# Side-chain swaps in a minibinder against rice KIN-14A

The target was the calponin-homology (CH) domain of the kinesin-like protein KIN-14A from Oryza sativa subsp. japonica.

Target sequence: ALRRHQAATWLESVIGPFGLSRCPSEQEFVAAVRNGIVLCKAINKIQPGAVPKVVANASCDSQPSTAFQYFENIRNFLVAVQELKLPCFEASDLEKDNIDAGSVGKIVDCVISLKSYHE

Starting binder sequence: SPLLSAREAERYVRKELREHRRYIDSEDPIRAYRELERAIREYIRRAEREGRRLTEEELMREMMRVYMEAMRRQMRRRARALGLPQ

The predicted pose of the binder on its target:
Amino acid sequence: ALRRHQAATWLESVIGPFGLSRCPSEQEFVAAVRNGIVLCKAINKIQPGAVPKVVANASCDSQPSTAFQYFENIRNFLVAVQELKLPCFEASDLEKDNIDAGSVGKIVDCVISLKSYHE
Amino acid sequence: SPLLSAREAERYVRKELREHRRYIDSEDPIRAYRELERAIREYIRRAEREGRRLTEEELMREMMRVYMEAMRRQMRRRARALGLPQ
């Protein structure tokens, strides 16, 4: 919980508030980063141009095709993290049915590593 | 959700992948399209052999699964090229 709070606080400090509570649950945290927009914006602040094209204006429909567009954000984010030689998570860690302490921990560790790299 | 014939399922998959192939792999969208289409056709043919019909939701779920596996393989190849642990 503490590390999740630190990750969320840092993300908002870098890219501005995005509506996450101060002490987000595991599900709230993962939901906030699932489409990759927050993550891509954050890494672009650290390394300008790391993700040149972020999919942000996809349809508001919950249609399945929108999910493909957001997975490109996640792929490009993970590629950029690898270029910095920082620990990654897997796209499956973001899936609603896969949320547990282990999967959330990998995502949080990745974000904390970005925080450490930036500072 | 409506059950689809194998032909209807293939048509749905072809349409979805064609419309969104650049978001599957912006570096090589044609290769990504072909690889995913082949994998999903195998999934459809397996269901047909088992006497099962598929919904659009089942097809999309399988497409997402195959896409995530392709991404995992890409990340592992990149990690190896960069000298990173896998």

Every structure and outcome described here was computed rather than measured.

## p.Tyr23His and p.Ile24Ala

With p.Tyr23His and p.Ile24Ala, the binder was predicted to bind about as well as the parent sequence. Tyr23, in its first helix, had rested against target Val55, Gln69 and Glu72, whereas histidine only grazed Lys53. Shortening the loop residue Ile24 removed its contact with target Phe68, but binder Leu17 and Leu36 now met that ring, perhaps compensating. Neither swap was kept.

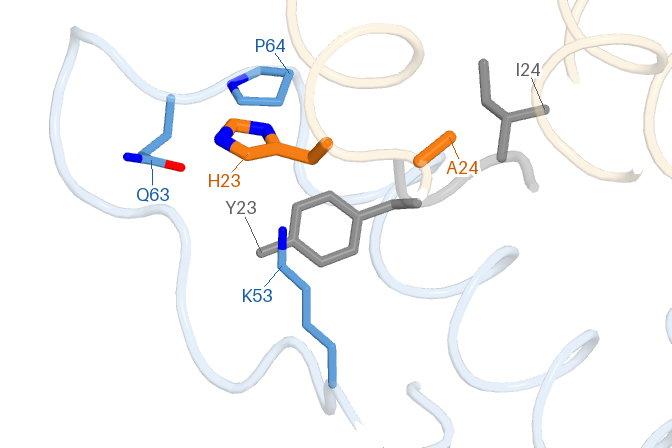
The p.Tyr23His and p.Ile24Ala swaps near target Lys53, Gln63 and Pro64, with the old binder overlaid on the new pose, old side chains gray, new ones orange and target residues blue. Here and below, any dashes link polar atoms that lie close in one sampled model; only those that persist from model to model count as bonds in the text.

## p.Leu17Phe

The p.Leu17Phe variant showed no real change in predicted binding. Binder Leu17, in the first helix, had only brushed target Phe68, and the larger phenylalanine found no lasting partner. The position seemed peripheral, and leucine stayed.

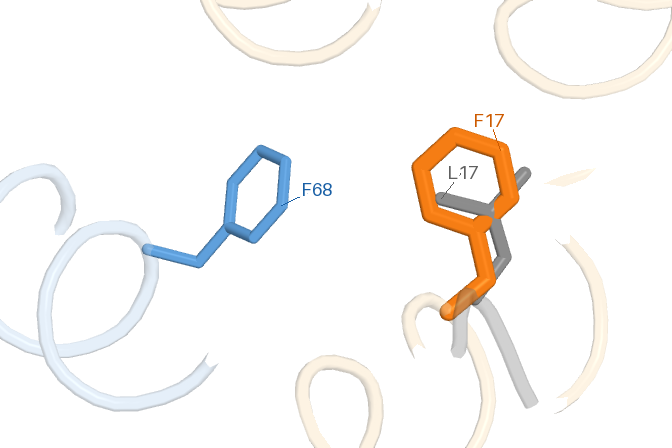
The p.Leu17Phe swap beside target Phe68.

## p.Leu82Arg

The p.Leu82Arg swap was expected to weaken the complex severely. Binder Leu82, near the end of the third helix, had lain against target Gln82. With arginine, the binder could not be placed reliably, so its contacts offered no explanation. A long, charged side chain may be a poor substitute for compact nonpolar packing here.

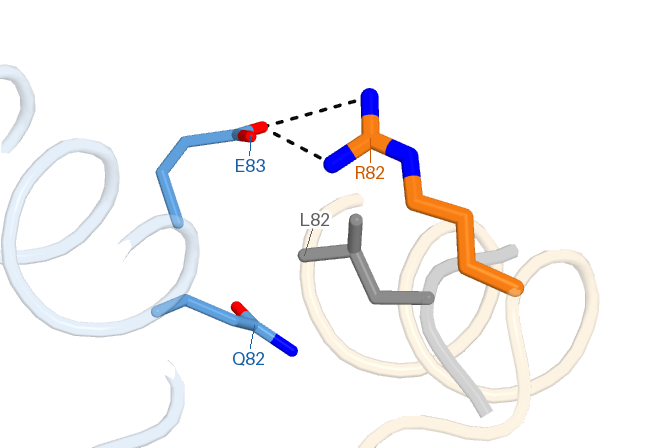
The p.Leu82Arg swap with target Gln82 and Glu83.

## p.Arg78Lys

In terms of predicted binding, p.Arg78Lys was a step backward. From the third helix, binder Arg78 had touched target Val79, hydrogen-bonded to Gln82 and formed a salt bridge with Glu83. Lysine kept the salt bridge and leaned on Gln82, but lost the other interactions. Positive charge alone was apparently insufficient, and arginine was retained.

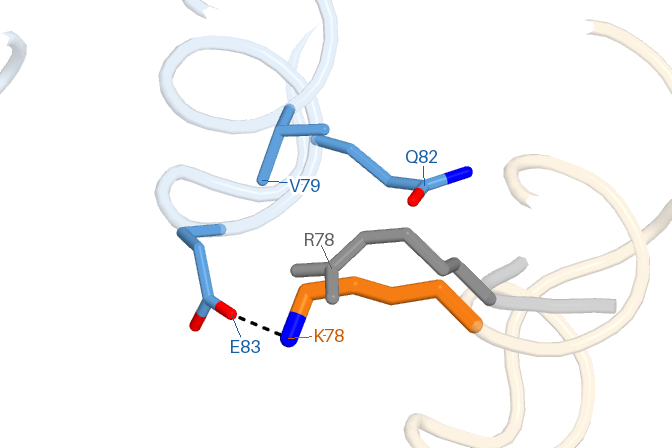
The p.Arg78Lys swap with target Val79, Gln82 and Glu83.

## p.Leu82Trp

The p.Leu82Trp variant was modelled as binding far less tightly than the parent sequence. Leucine's contact with target Gln82 gave way to an uncertain binding arrangement. Tryptophan is hydrophobic, so its failure alongside arginine suggested that size or shape mattered at this binder position.

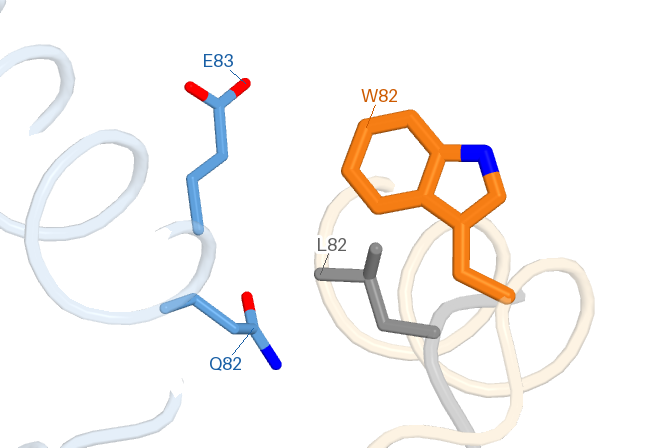
The p.Leu82Trp swap with target Gln82 and Glu83.

## p.Asp25Tyr and p.Leu82Asp

For the variant combining p.Asp25Tyr and p.Leu82Asp, predicted affinity was much lower. Binder Asp25, in the loop after the first helix, had just reached target Arg75, while Leu82 had met target Gln82. One swap removed a negative charge and the other added one. No dependable pose emerged, and the blame could not be divided.

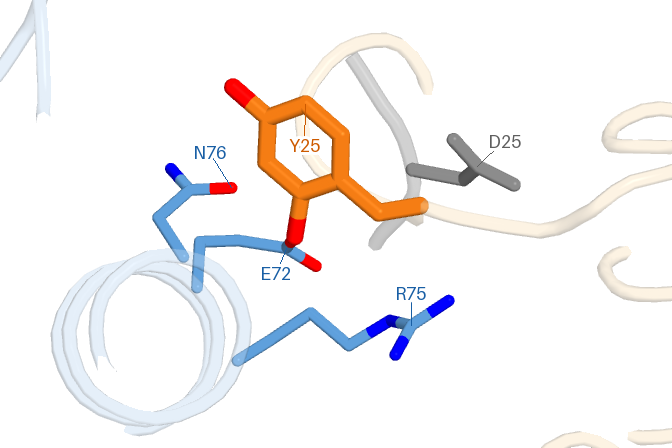
The p.Asp25Tyr swap near target Glu72, Arg75 and Asn76.

## p.Asp25Met and p.Met64Arg

Giving the binder p.Asp25Met and p.Met64Arg brought a large predicted loss of binding. Asp25 had been marginal to the interface, but Met64, in the third helix, had covered target Ala67, Phe68 and Phe71. Burying a charge against such a nonpolar patch is usually costly. Still, the variant had no trustworthy pose, and either swap could have contributed.

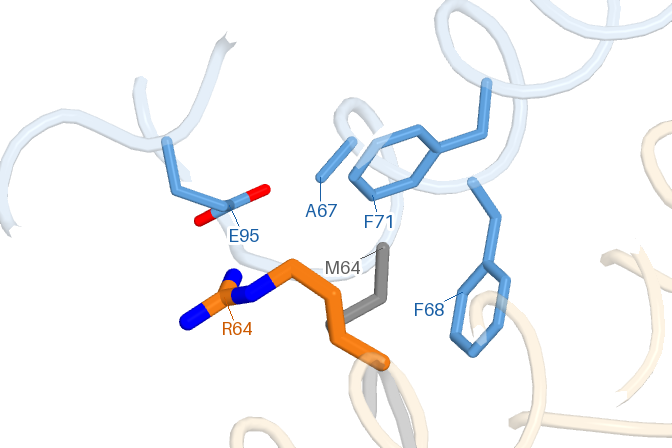
The p.Met64Arg swap, overlaid on the earlier design's pose, with target Ala67, Phe68, Phe71 and Glu95.

## p.Glu16Ala and p.Arg78Thr

The pairing of p.Glu16Ala and p.Arg78Thr was a predicted regression from the parent sequence. Binder Glu16, in the first helix, lost a faint contact with target Ser65. Threonine at binder position 78 still touched target Gln82, but no longer engaged Val79 or Glu83. Its short reach was a plausible cause, though this variant did not separate the swaps. Both were dropped.

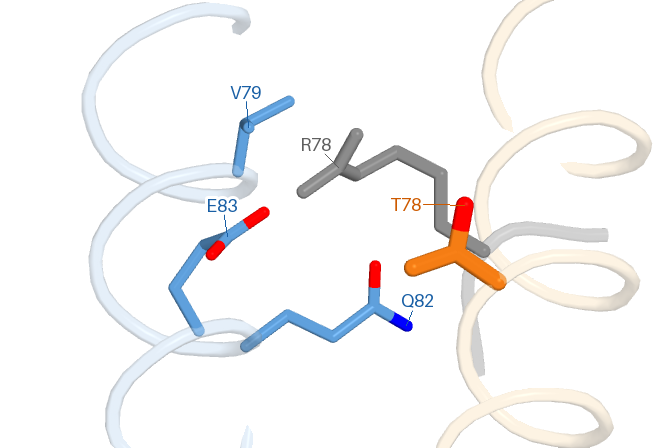
The p.Arg78Thr swap with target Val79, Gln82 and Glu83.

## p.Arg78His

The p.Arg78His swap was expected to leave the complex about as strong as before. Histidine lay against target Gln82 and Glu83, replacing arginine's salt bridge with a hydrogen bond to Glu83. Binder Tyr67 also gained a hydrogen bond to target Arg75. A flat, hydrogen-bonding group, which arginine and histidine share and lysine lacks, may suit this site. The parent sequence kept arginine.

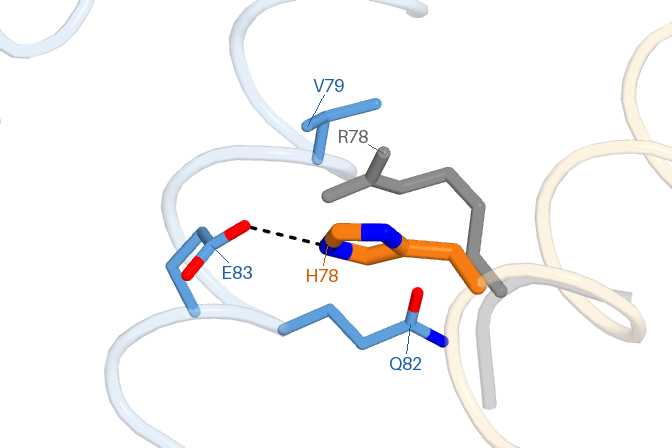
The p.Arg78His swap with target Val79, Gln82 and Glu83.

## p.His20Phe and p.Leu84Arg

As far as predicted binding went, p.His20Phe with p.Leu84Arg was a setback. In the binder's first helix, His20 had hydrogen-bonded to target Ser65 and touched Phe68; phenylalanine met Phe68 and Glu72 instead. In the binder's tail, Leu84 had nestled against target Gln82 and Lys85, which arginine only skimmed, possibly repelled by the lysine's charge. The pair was not adopted.

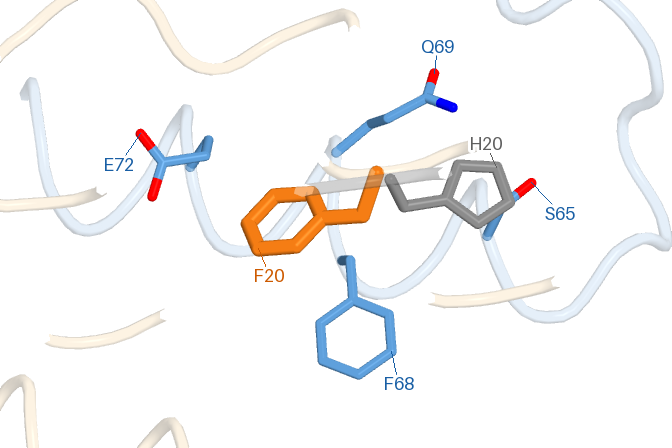
The p.His20Phe swap with target Ser65, Phe68, Gln69 and Glu72.

## p.His20Phe

The variant carrying only p.His20Phe was modelled as binding more tightly, and it became the parent sequence. Phenylalanine again traded the hydrogen bond to target Ser65 for packing against Phe68 and Glu72. Binder Glu16 gained a hydrogen bond to the Ser65 backbone, and Tyr23 gained a backbone hydrogen bond with target Lys53. A nonpolar ring probably suited target Phe68 better than histidine did. The comparison also identified p.Leu84Arg as the liability in the preceding pair.

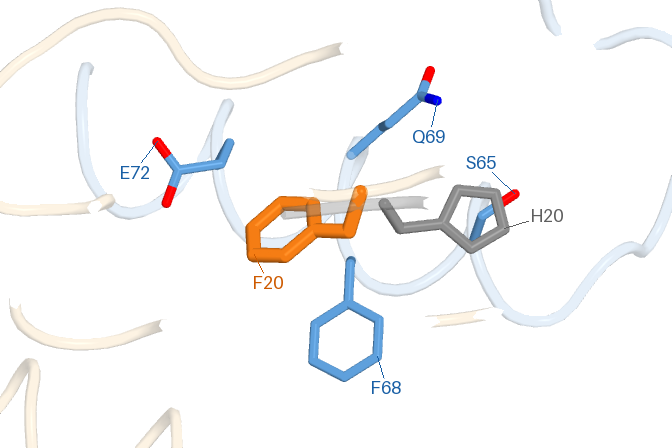
The p.His20Phe swap beside target Ser65, Phe68, Gln69 and Glu72.

## p.Asp25Tyr

For p.Asp25Tyr alone, predicted affinity was far below that of the new parent sequence. Aspartate had lightly touched target Lys53; tyrosine pressed against it and made a backbone hydrogen bond with target Glu72. However, binder Tyr23 lost its hold on Lys53, and Phe20 left Glu72. The bulky ring may have displaced its neighbours while removing a charge that suited the nearby lysine.

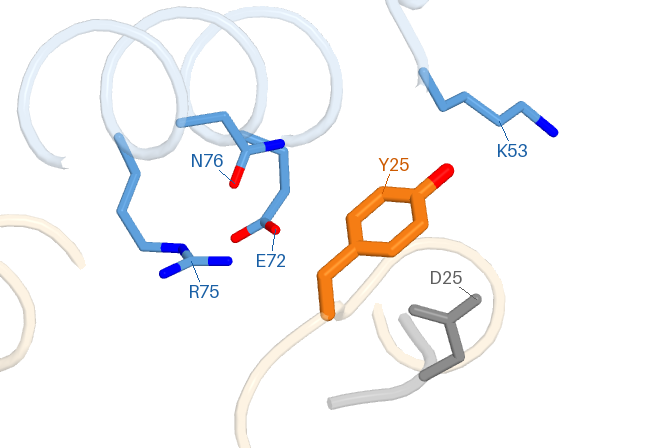
The p.Asp25Tyr swap with target Lys53, Glu72, Arg75 and Asn76.

## p.Met63Arg and p.Met68Asn

When the binder took on p.Met63Arg and p.Met68Asn, the result was a steep predicted loss of binding. Both positions lay in the third helix, Met63 against target Phe68 and Met68 against target Phe71 and Glu95. No convincing pose remained. Placing polar groups against both target rings probably spoiled the hydrophobic packing, though neither swap was tested alone.

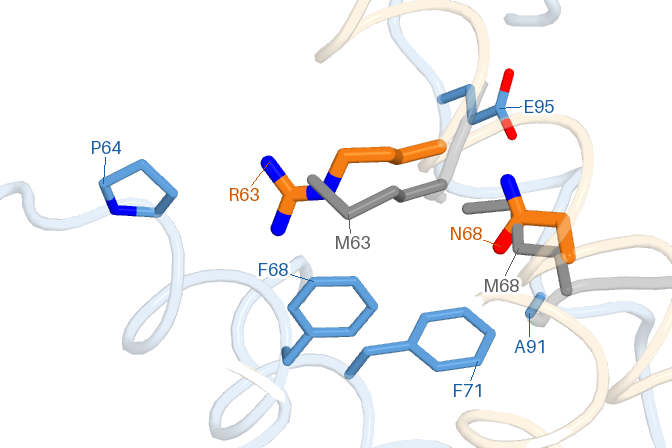
The p.Met63Arg and p.Met68Asn swaps, overlaid on the earlier design's pose, with target Pro64, Phe68, Phe71, Ala91 and Glu95.

## p.Arg78Ala

The p.Arg78Ala variant fell far behind the parent sequence in predicted binding, and its placement on the target was uncertain. A methyl group could hardly replace arginine's contacts with target Val79, Gln82 and Glu83. Together with the lysine, threonine and histidine variants, this suggested that the binder needed both reach and suitable hydrogen-bonding geometry here.

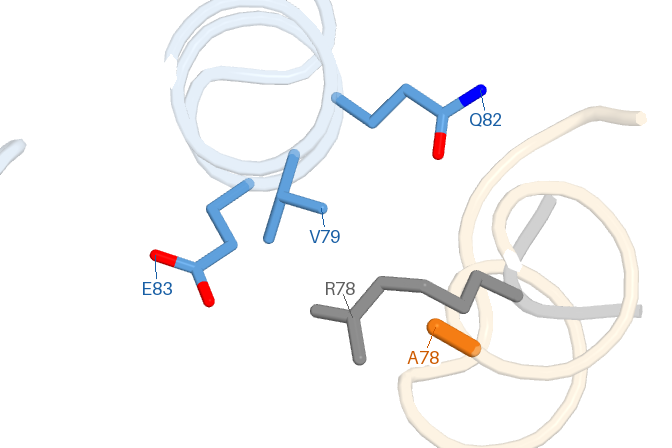
The p.Arg78Ala swap with target Val79, Gln82 and Glu83.

## p.Met75Gln

The p.Met75Gln swap was expected to weaken the complex greatly. Binder Met75, in the third helix, had sat against target Leu78, Val79 and Gln82, with a backbone hydrogen bond to the last. The variant yielded no reliable arrangement. Since glutamine is similar in length, the likely problem was a polar amide facing a largely nonpolar surface.

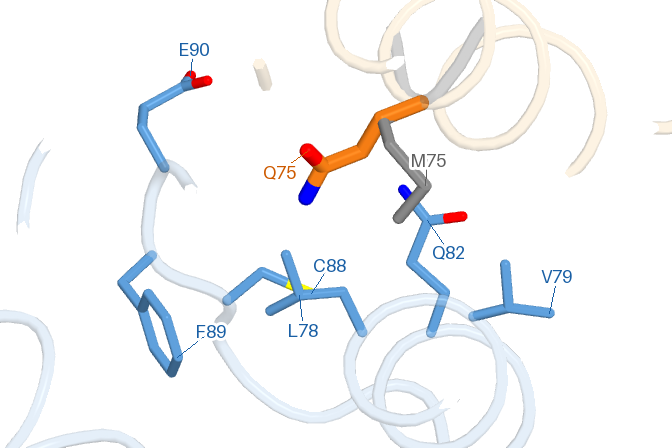
The p.Met75Gln swap, overlaid on the earlier design's pose, with target Leu78, Val79, Gln82, Cys88, Phe89 and Glu90.

## p.Tyr67Met and p.Leu84Ala

In terms of predicted binding, p.Tyr67Met with p.Leu84Ala was a long step backward. Binder Tyr67, in the third helix, had spanned target Phe68 and Phe71 and hydrogen-bonded to Glu72. Methionine, lacking the ring and hydroxyl, kept only Phe71. Alanine in the tail lost leucine's contacts with target Gln82 and Lys85. Either loss could have mattered.

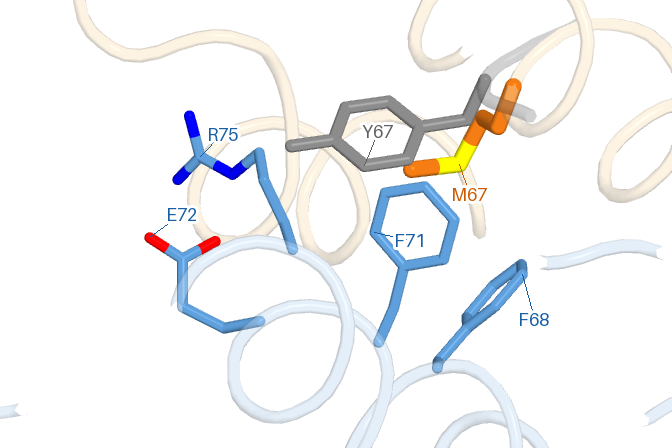
The p.Tyr67Met swap with target Phe68, Phe71, Glu72 and Arg75.

## p.Tyr12His and p.Leu82Phe

The variant with p.Tyr12His and p.Leu82Phe was modelled as binding much less tightly. Binder Tyr12, in the first helix, had only grazed target Pro64, and histidine made no stable contact. Phenylalanine at binder position 82 met target Glu83 in place of Gln82. The swaps were not separated, but the result agreed with the earlier poor showing of replacements for Leu82.

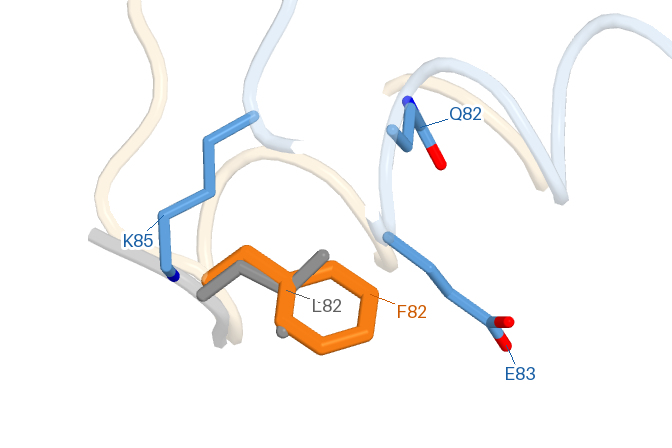
The p.Leu82Phe swap with target Gln82, Glu83 and Lys85.

## p.Pro29Gly and p.Met68Leu

For the variant combining p.Pro29Gly and p.Met68Leu, predicted affinity was higher, and it became the parent sequence. Binder Pro29, in the second helix, had rested on target Arg75, which glycine scarcely reached. Leucine at binder position 68 kept methionine's contacts with target Phe71 and Glu95 and added Ser92.

Elsewhere, binder Asp25 formed a salt bridge with target Lys53, and Tyr67 hydrogen-bonded to target Arg75, while binder Glu16 lost its contacts and Phe20 left target Glu72. Glycine may have let the neighbouring loop settle, or leucine may have fitted more snugly, but neither could be credited alone.

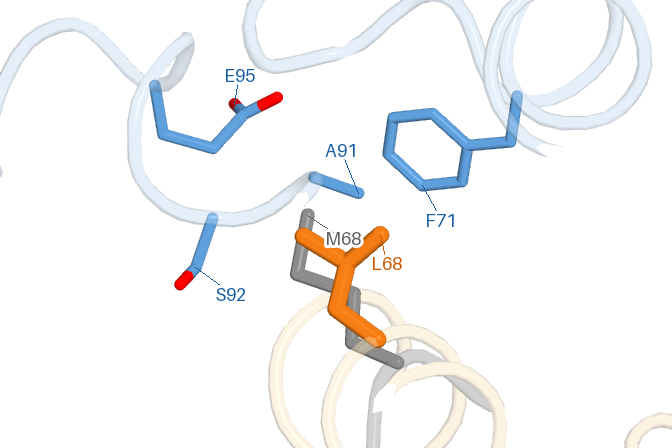
The p.Met68Leu swap with target Phe71, Ala91, Ser92 and Glu95.

## p.Gln74Asn

Giving the binder p.Gln74Asn produced a large predicted loss of binding, so the swap was discarded. Gln74, in the third helix, had hydrogen-bonded to target Arg75. Asparagine carries the same amide on a chain one carbon shorter, and it made no lasting contact. Binder Tyr67 also lost its bond to Arg75, and a new one from Ser26 apparently did not compensate. Reach seemed to be decisive.

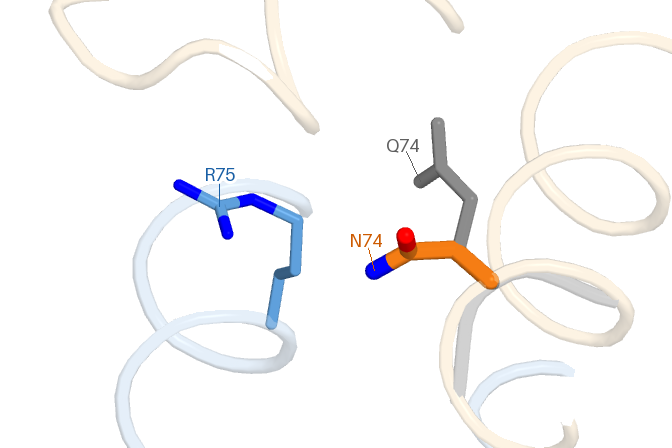
The p.Gln74Asn swap beside target Arg75.

## What the predictions favored

The best design carried p.His20Phe, p.Pro29Gly and p.Met68Leu. It was predicted to bind far better than the starting binder, with a confidently modelled interface.

Final binder sequence: SPLLSAREAERYVRKELREFRRYIDSEDGIRAYRELERAIREYIRRAEREGRRLTEEELMREMMRVYLEAMRRQMRRRARALGLPQ

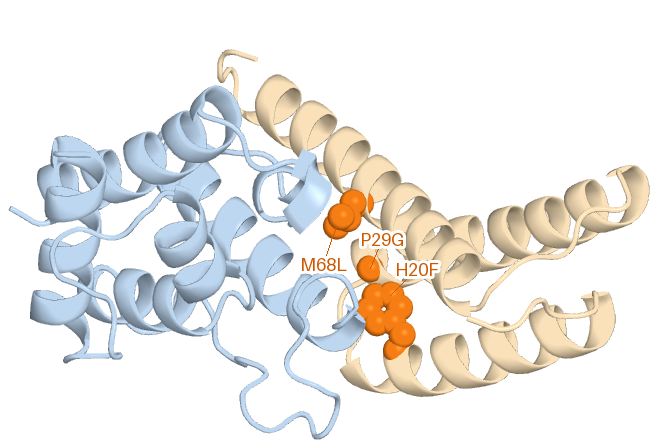
The whole final complex, with the target pale blue, the binder pale orange and side chains that differ from the start as orange spheres.

The predictions favored nonpolar cover for target Phe68 and Phe71, supplied by binder Phe20, Leu36, Met60, Met63, Met64, Tyr67, Leu68 and Met71. Target Leu78 and Val79 similarly suited binder Met75. Variants that put charges or amides at binder positions 63, 64, 68 or 75 fared badly, although only position 75 was tested alone in that way.

Around this core, the predictions favored polar groups with the right reach. Binder Asp25 paired with target Lys53, Tyr67 bonded to target Glu72 and Arg75, and Gln74 also held Arg75. Target Gln82 and Glu83 suited arginine at binder position 78, with histidine a comparable alternative. Leucines at binder positions 82 and 84 completed the interface against target Gln82 and Lys85.

The changes to avoid, by these predictions, were shortening binder Gln74, trading Arg78 for lysine or a small residue, putting tyrosine at position 25, adding bulk or charge at position 82, and placing arginine at position 84.